The binder covers a surface of a LamG domain-containing protein where several loops meet a few strands, presenting aromatic and aliphatic side chains alongside polar ones. The binder itself is a helical miniprotein of 81 residues. All structures here are computed, and every statement about binding comes from a prediction of the interface rather than a measurement.

Target sequence: MQEMLLGGLDVNYMIARLQKYGPITKGPALVVGSETTTGKGSLDFPNNANAFIKIGDGLPVPTRIGNTTNFYLDTYVKLRSTGAQMLLGNLKNSDGTGSYWVTLNNTFQVASQISIDGYDTTGVVQRFRFGTGALPINTWLHLRLERVGTQLKFFINGAQVGATQTMTKGFGGSAANQLYVGKSSDNAFLLNGLIDDFYFEVG

Starting binder: AIESLFHHAGYSPDTDPDEISEEDLRLMFAALMGIDPVEPEDEAFFEEFVALVRRLGAKDSEPFLALRERNAEERAARAAR

Modelled complex:
Amino acid sequence: MQEMLLGGLDVNYMIARLQKYGPITKGPALVVGSETTTGKGSLDFPNNANAFIKIGDGLPVPTRIGNTTNFYLDTYVKLRSTGAQMLLGNLKNSDGTGSYWVTLNNTFQVASQISIDGYDTTGVVQRFRFGTGALPINTWLHLRLERVGTQLKFFINGAQVGATQTMTKGFGGSAANQLYVGKSSDNAFLLNGLIDDFYFEVG
Amino acid sequence: AIESLFHHAGYSPDTDPDEISEEDLRLMFAALMGIDPVEPEDEAFFEEFVALVRRLGAKDSEPFLALRERNAEERAARAAR
């Protein structure tokens, strides 16, 4: 395509990469972001329960993080607020099994810049926290959260934040396991900001 | 349901609502409303939130979502002044 695309109008690349994990739904308030740090386009999550990406439709999908499963979450974000905001996750299981959630600026137990929580296969909650205080707002940040082997690490702009943590458990799986980007499944933890070049890989 | 707030705060959805600390209730309120910081003008909404949690626990998300909508409208009206 010849001249520049205005405002990152083509963001289907993020949807295409996620389709291997099941049907993808975009919430009706999710719009193309007004700027892009990668040049590939961004999505705007404007603190609205109708702004989200849903991965899957409640069937068991290959997004389960098992005991031995590597995973990689990598994205650029430009946040407008410092409140607790859901980057990726699901809490639909009534008993908590098979669910995991990644929260930006989590304030519970110990405040952190990013956390991953979930119930393991025995129903025991596992919680991992990285960084202190809130993420800077109104600036693009490159965030990466990954587990390779048992080593869980968090990076901001390529620099590791917090110590490497040992994560020997995965999370339980269930037929209700579907993931949201930009909110919890019960419409809390609304993302207020832009996401660019969202990448999520399990296995 | 507001189970996500309970799970984040470290409570079972079946927890007796009277056992949830005020500090955690304030964090849950802030997360539900999507606000940081909570302003003095939001205190009446927090009191309503606590009453809903004590009456409903984690059940029946609709009253909590309605409260969030009212708070958002009030905050928008405040900002427009």

Each mutant is made from, and compared with, the running best, initially the starting binder. Changed residues always belong to the binder.

## Mutant 1

Problem: Loop residue Asp36 hydrogen-bonds to and rests against target Thr82. What does D36H do?

Solution: It is predicted to improve binding and enters the running best. His36 still touches Thr82 without the hydrogen bond, and binder Leu65 now meets target Asn187. These small shifts do not clearly explain the gain.

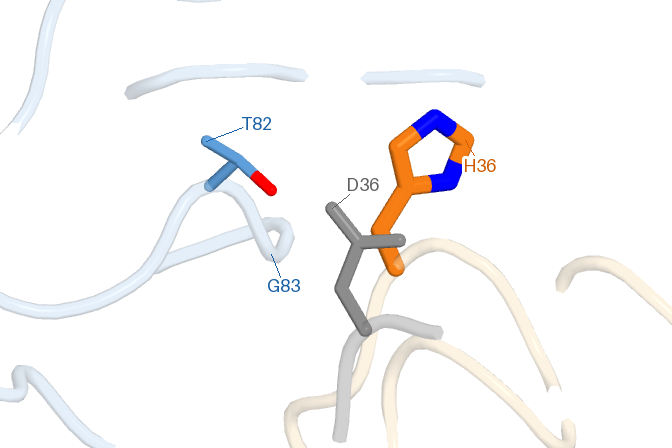
D36H beside target Thr82 and Gly83, with the old side chain gray, the new one orange and target residues blue. Dashes in these pictures mark polar contacts in a single prediction; a bond that most other predictions lack is treated as absent in the text.

## Mutant 2

Problem: Ser4, in helix 1, hydrogen-bonds to target Ser184 and Asp186 and touches Phe189. Leu27, in helix 2, lies against target Thr107 and Phe108. How does S4T/L27A fare?

Solution: The predicted effect is negative, so neither change is kept. Thr4 bonds to target Ser185 instead of Ser184 and leaves Phe189, while Ala27 reaches only Phe108. Rearranged hydrogen bonds or reduced nonpolar contact could be responsible.

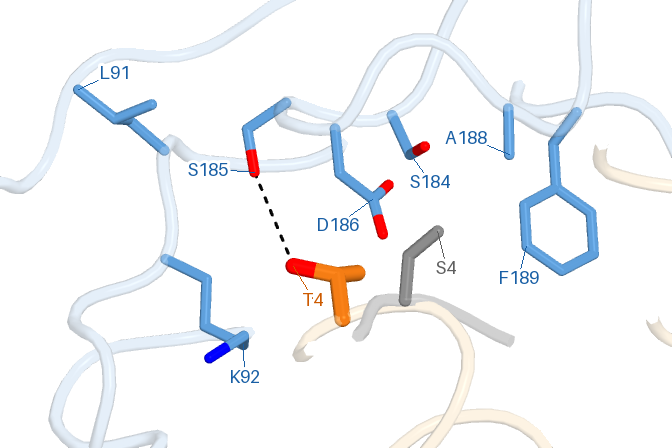
S4T among target Ser184, Ser185, Asp186 and Phe189.

## Mutant 3

Problem: His8, in helix 1, hydrogen-bonds to target Trp101 and Thr103 and nestles against Phe108 and Phe189. What follows from H8M?

Solution: Predicted binding is essentially unchanged, and the running best stands. Met8 touches all four residues without those hydrogen bonds, suggesting that nonpolar packing can substitute for them.

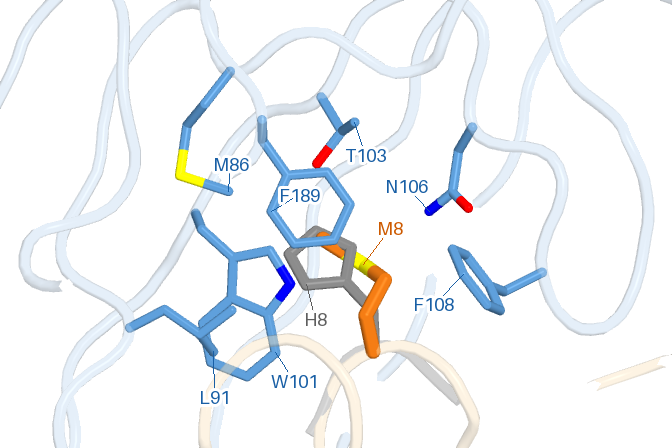
H8M with target Trp101, Thr103, Phe108 and Phe189.

## Mutant 4

Problem: Ala1 grazes target Asp186, Glu3 has a backbone hydrogen bond to it, and Ser4 bonds to it and Ser184. Arg68, in helix 4, bonds to the backbone of target Asn187 and touches Leu190. What about A1Q/E3D/S4N/R68G?

Solution: It is predicted to impair binding severely and is discarded. No reliable bound structure emerges. Disrupting the Ser4 or Arg68 hydrogen bonds is a plausible cause, but no change is isolated.

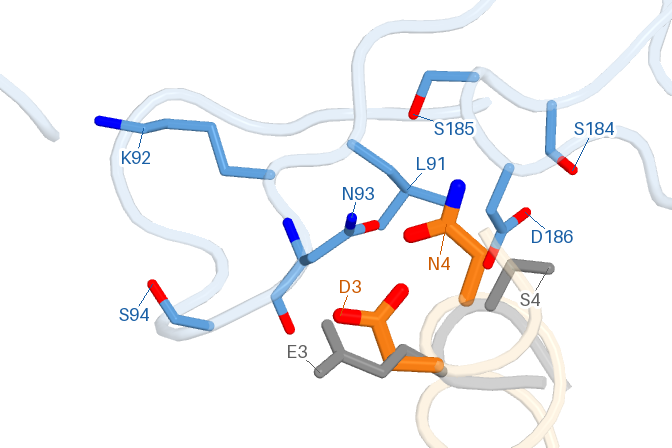
S4N and E3D overlaid on the earlier pose, near target Ser184 and Asp186.

## Mutant 5

Problem: Loop residue Gly34 only brushes target Ser81. How does G34T affect binding?

Solution: The predicted effect is strongly negative, and glycine stays. The binder cannot be placed with confidence. Gly34's slight contact does not explain this; perhaps the loop needs a backbone shape that branched threonine resists.

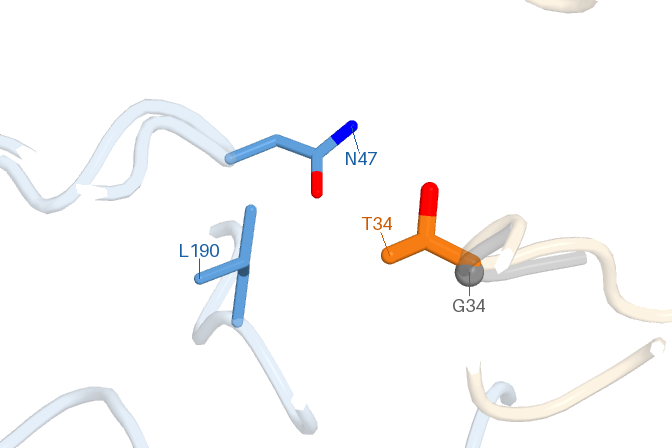
G34T overlaid on the earlier pose, near target Asn47 and Leu190.

## Mutant 6

Problem: Ala1 skims target Asp186 and Ala188, while Leu27 contacts target Thr107 and Phe108. What happens with A1F/L27F?

Solution: The pair is predicted to impair binding greatly and is dropped. The bound arrangement is uncertain. A rigid ring may not fit leucine's space, although Phe1 could also contribute.

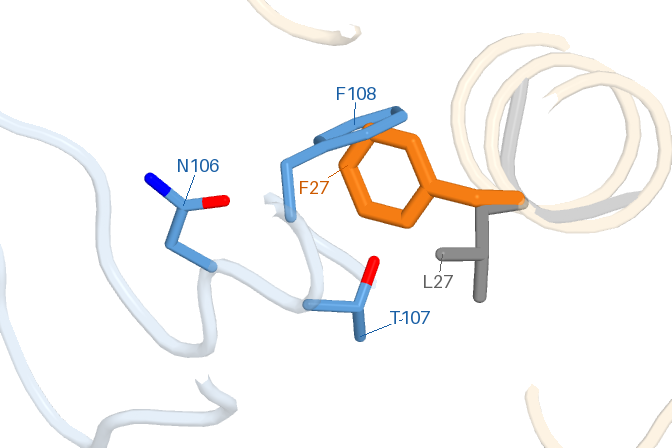
L27F overlaid on the earlier pose, near target Thr107 and Phe108.

## Mutant 7

Problem: Leu5, in helix 1, leans on target Phe189, and Asp24, in helix 2, hardly reaches target Phe108. What does L5S/D24Q do?

Solution: Its predicted effect is strongly negative, so the running best stands. No dependable complex is modelled. Losing leucine's nonpolar cover of Phe189 seems the likelier cause, though the changes are not separated.

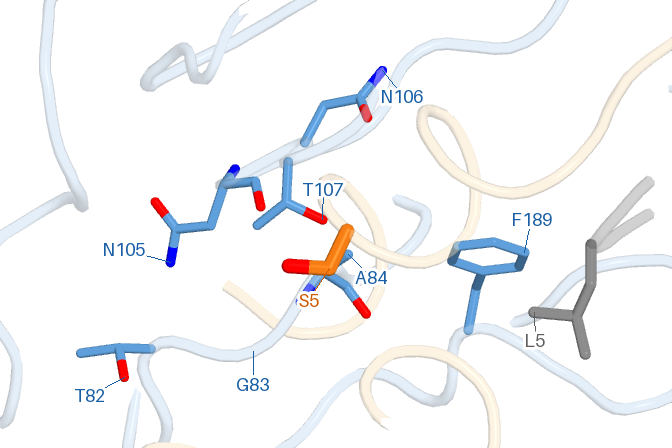
L5S overlaid on the earlier pose, with target Ala84, Asn106 and Phe189.

## Mutant 8

Problem: His7 touches target Leu91 and Trp101 and hydrogen-bonds to Tyr119. Binder His8, Leu27 and Ala31 all meet target Phe108. How does H7V/H8M/L27F/A31F fare?

Solution: It is predicted to impair binding sharply and is set aside. Its contacts cannot be assigned. Since H8M alone is neutral, suspicion falls on the other changes, perhaps two new rings crowding Phe108.

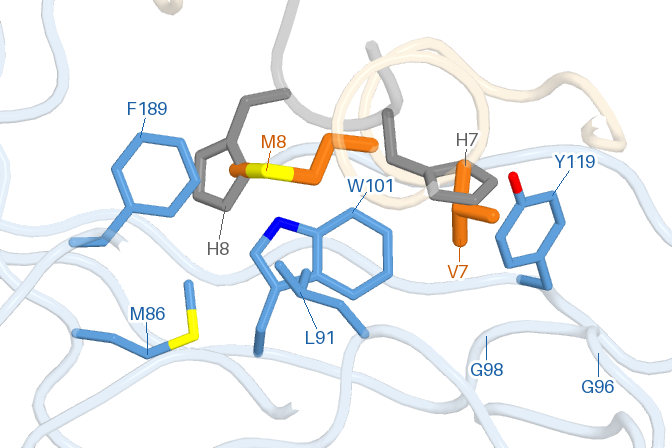
H8M and H7V with target Leu91, Trp101 and Tyr119.

## Mutant 9

Problem: Leu27 and Met28, neighbours in helix 2, both press against target Phe108. What comes of L27I/M28E?

Solution: A large negative effect is predicted, and both changes are rejected. No convincing placement is found. A charge beside the aromatic ring may be costly, as may isoleucine's different branching.

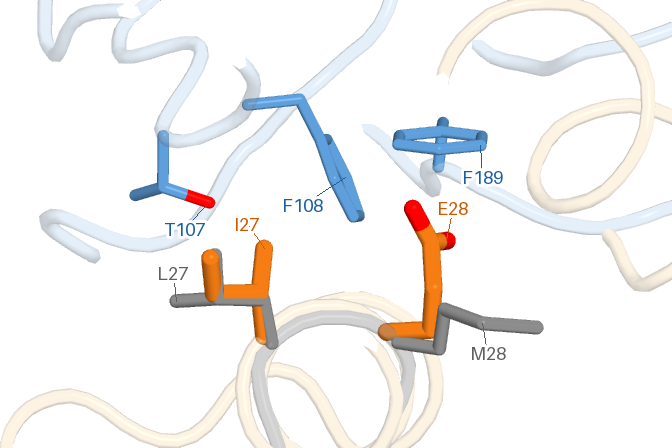
L27I/M28E overlaid on the earlier pose, near target Thr107, Phe108 and Phe189.

## Mutant 10

Problem: Glu3, His7 and His8 hydrogen-bond to target residues including Asp186, Tyr119 and Trp101, respectively, and Leu27 touches target Thr107 and Phe108. What about E3K/H7N/H8Y/L27Q?

Solution: The set is predicted to impair binding severely and is not kept. Tyr8 packs broadly and Gln27 bonds to Thr107, but Lys3 loses Asp186, Asn7 loses Tyr119, and binder Ser4 loses target Ser184 and Phe189. Loosening helix 1 may outweigh the new contacts.

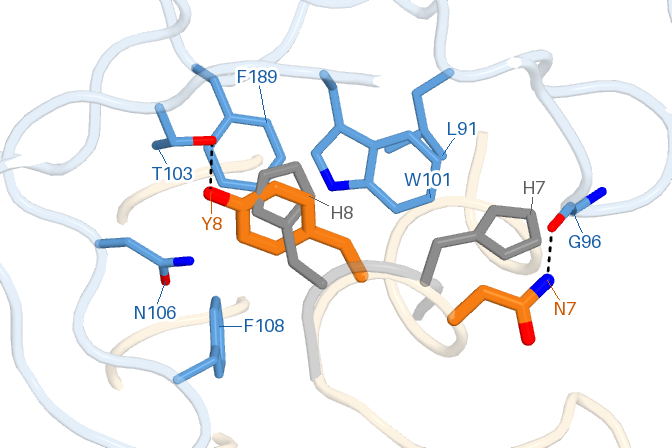
H8Y and H7N with target Leu91, Trp101, Thr103 and Phe108.

## Mutant 11

Problem: Ser4 bonds to target Ser184 and Asp186, and Leu27 sits against target Thr107 and Phe108. What does S4Q/L27W do?

Solution: The predicted effect is strongly negative, leaving the running best in place. The modelled complex is unreliable. Both replacements are larger, so either might overfill its site.

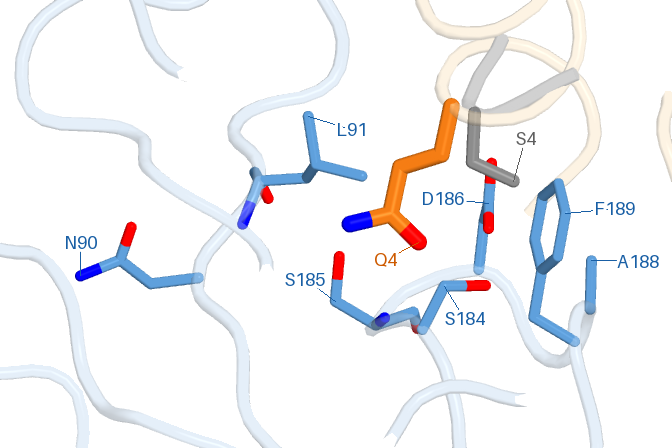
S4Q overlaid on the earlier pose, near target Ser184, Asp186 and Phe189.

## Mutant 12

Problem: Ala9, in helix 1, touches target Phe108 and has a backbone hydrogen bond to Gln109. Arg68 engages target Asn187 and Leu190. How does A9I/R68V fare?

Solution: It is predicted to impair binding greatly and is discarded. No trustworthy pose results. Isoleucine may crowd Phe108, and valine's side chain cannot replace arginine's hydrogen bond.

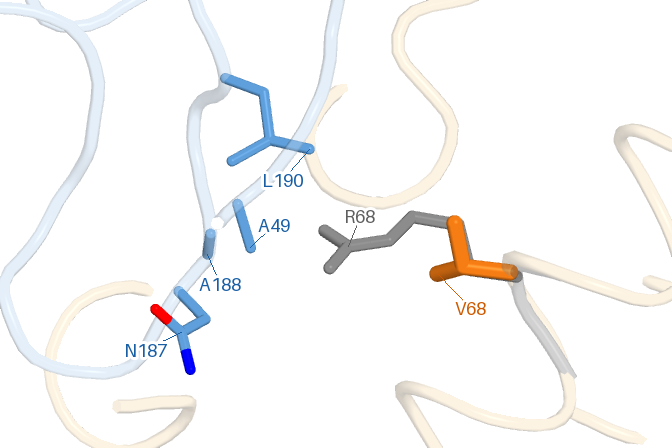
R68V overlaid on the earlier pose, near target Asn187 and Leu190.

## Mutant 13

Problem: Glu3 makes a backbone hydrogen bond to target Asp186, and Leu65, in helix 4, touches target Asn187. What follows from E3S/L65D?

Solution: The predicted effect is positive, and both changes join the running best. Ser3 keeps the backbone bond, Asp65 hydrogen-bonds to Asn187, and binder Ala31 gains a backbone bond with target Phe189. The new bonds or less negative charge near Asp186 may help.

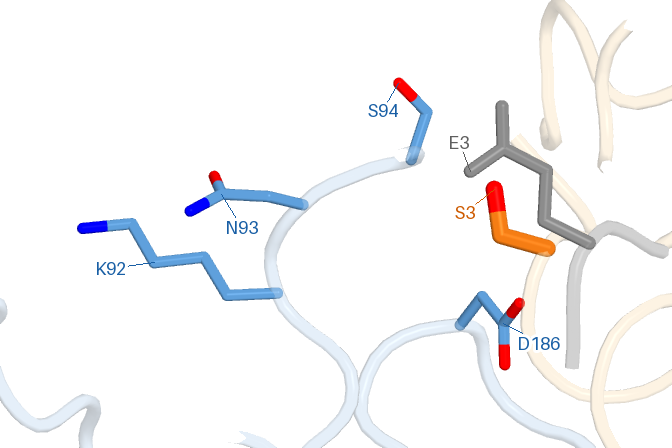
E3S near target Lys92, Asn93, Ser94 and Asp186.

## Mutant 14

Problem: Ala9 rests against target Phe108. What does A9L do?

Solution: It is predicted to impair binding sharply, so alanine stays. The binder's position becomes uncertain. Together with the earlier mutant containing A9I, this suggests little room for a larger side chain.

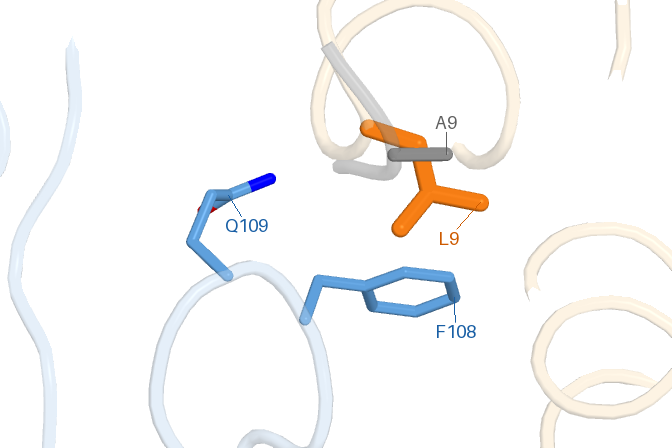
A9L overlaid on the earlier pose, near target Phe108 and Gln109.

## Mutant 15

Problem: At that same contact with target Phe108, what about A9P?

Solution: The predicted effect is strongly negative, and Ala9 remains. No credible complex emerges. Proline lacks a backbone amide hydrogen and may distort helix 1.

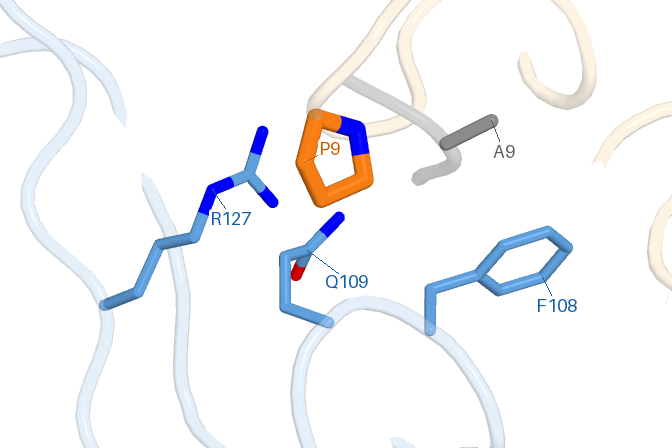
A9P overlaid on the earlier pose, near target Phe108, Gln109 and Arg127.

## Mutant 16

Problem: His7 hydrogen-bonds to target Tyr119, His8 to target Trp101 and Thr103, and Asp65 to target Asn187. Asn71, in helix 4, has no lasting target contact. How does H7Q/H8M/D65F/N71H fare?

Solution: It is predicted to improve binding and becomes the running best. Gln7 touches only target Leu91, while Met8 fits among target Leu91, Trp101, Thr103, Phe108 and Phe189. Phe65 lies against Asn187, and His71 stays uninvolved. Nonpolar packing may more than repay the lost hydrogen bonds, but no single change earns the credit, and H8M alone is neutral in Mutant 3.

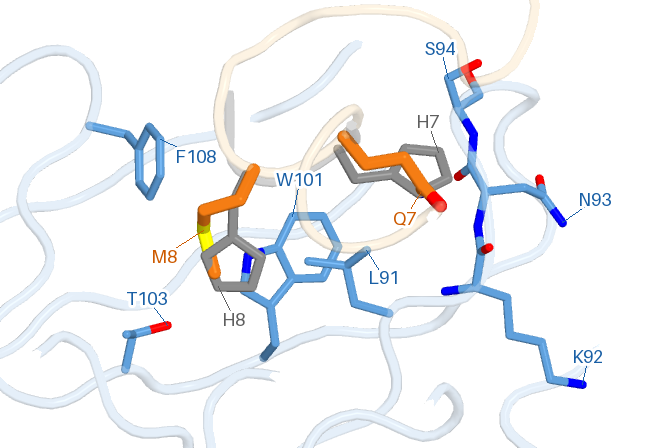
H8M and H7Q with target Leu91, Trp101, Thr103 and Phe108.

## Mutant 17

Problem: Met8 now contacts target Leu91, Trp101, Thr103, Phe108 and Phe189. What happens with M8S?

Solution: The predicted effect is negative, and methionine is retained. Ser8 still meets both phenylalanines but loses the other three, probably because it is too short to span the pocket.

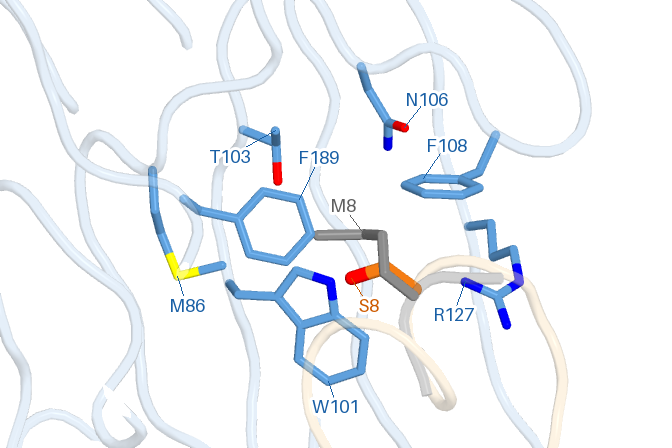
M8S with target Trp101, Thr103, Phe108 and Phe189.

## Mutant 18

Problem: Ala31, in helix 2, touches target Phe108 and Phe189. What does A31M do?

Solution: It is predicted to impair binding severely and is dropped. No reliable pose is obtained. The space beside the two rings probably admits only a small residue, consistent with the mutant containing A31F.

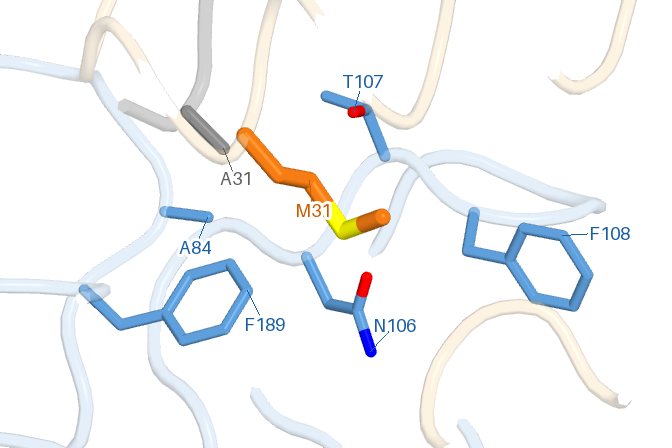
A31M overlaid on the earlier pose, near target Phe108 and Phe189.

## What the predictions favor

The overall best is Mutant 16, which carries E3S/H7Q/H8M/D36H/L65F/N71H and is predicted to bind far better than the starting binder.

Final binder: AISSLFQMAGYSPDTDPDEISEEDLRLMFAALMGIHPVEPEDEAFFEEFVALVRRLGAKDSEPFFALRERHAEERAARAAR

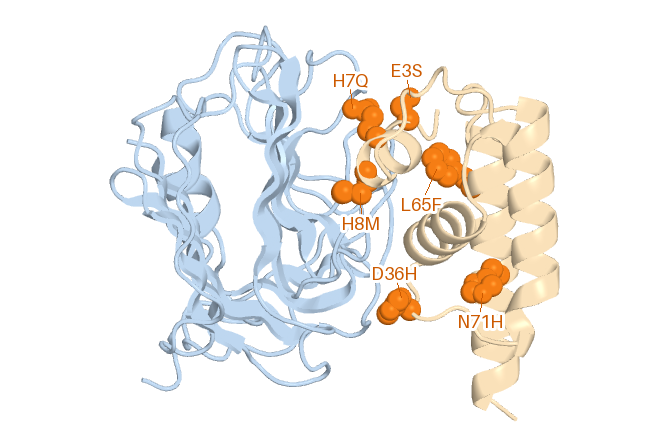
The final complex, with the target pale blue, the binder pale orange and side chains that differ from the start as orange spheres.

The predictions favor a close nonpolar fit around target Phe108 and Phe189, supplied by binder Leu5, Leu27 and Met28, with small alanines at positions 9 and 31. Position 8 does best with enough reach to meet target Trp101 and Thr103, as methionine or histidine has. Around this core, the favored designs keep Ser4 bonded to target Ser184 and Asp186, Arg68 bonded to target Asn187, and glycine at position 34. Evidence for positions 4, 5, 27, 28 and 68 comes only from combined changes.

Binder positions 3, 7, 36, 65 and 71 leave room for variation. The predictions argue against bulk at 9 or 31, proline at 9, serine at 8 and threonine at 34, and, less certainly, against enlarging Ser4, replacing Leu27 or putting polar side chains at 5 and 28.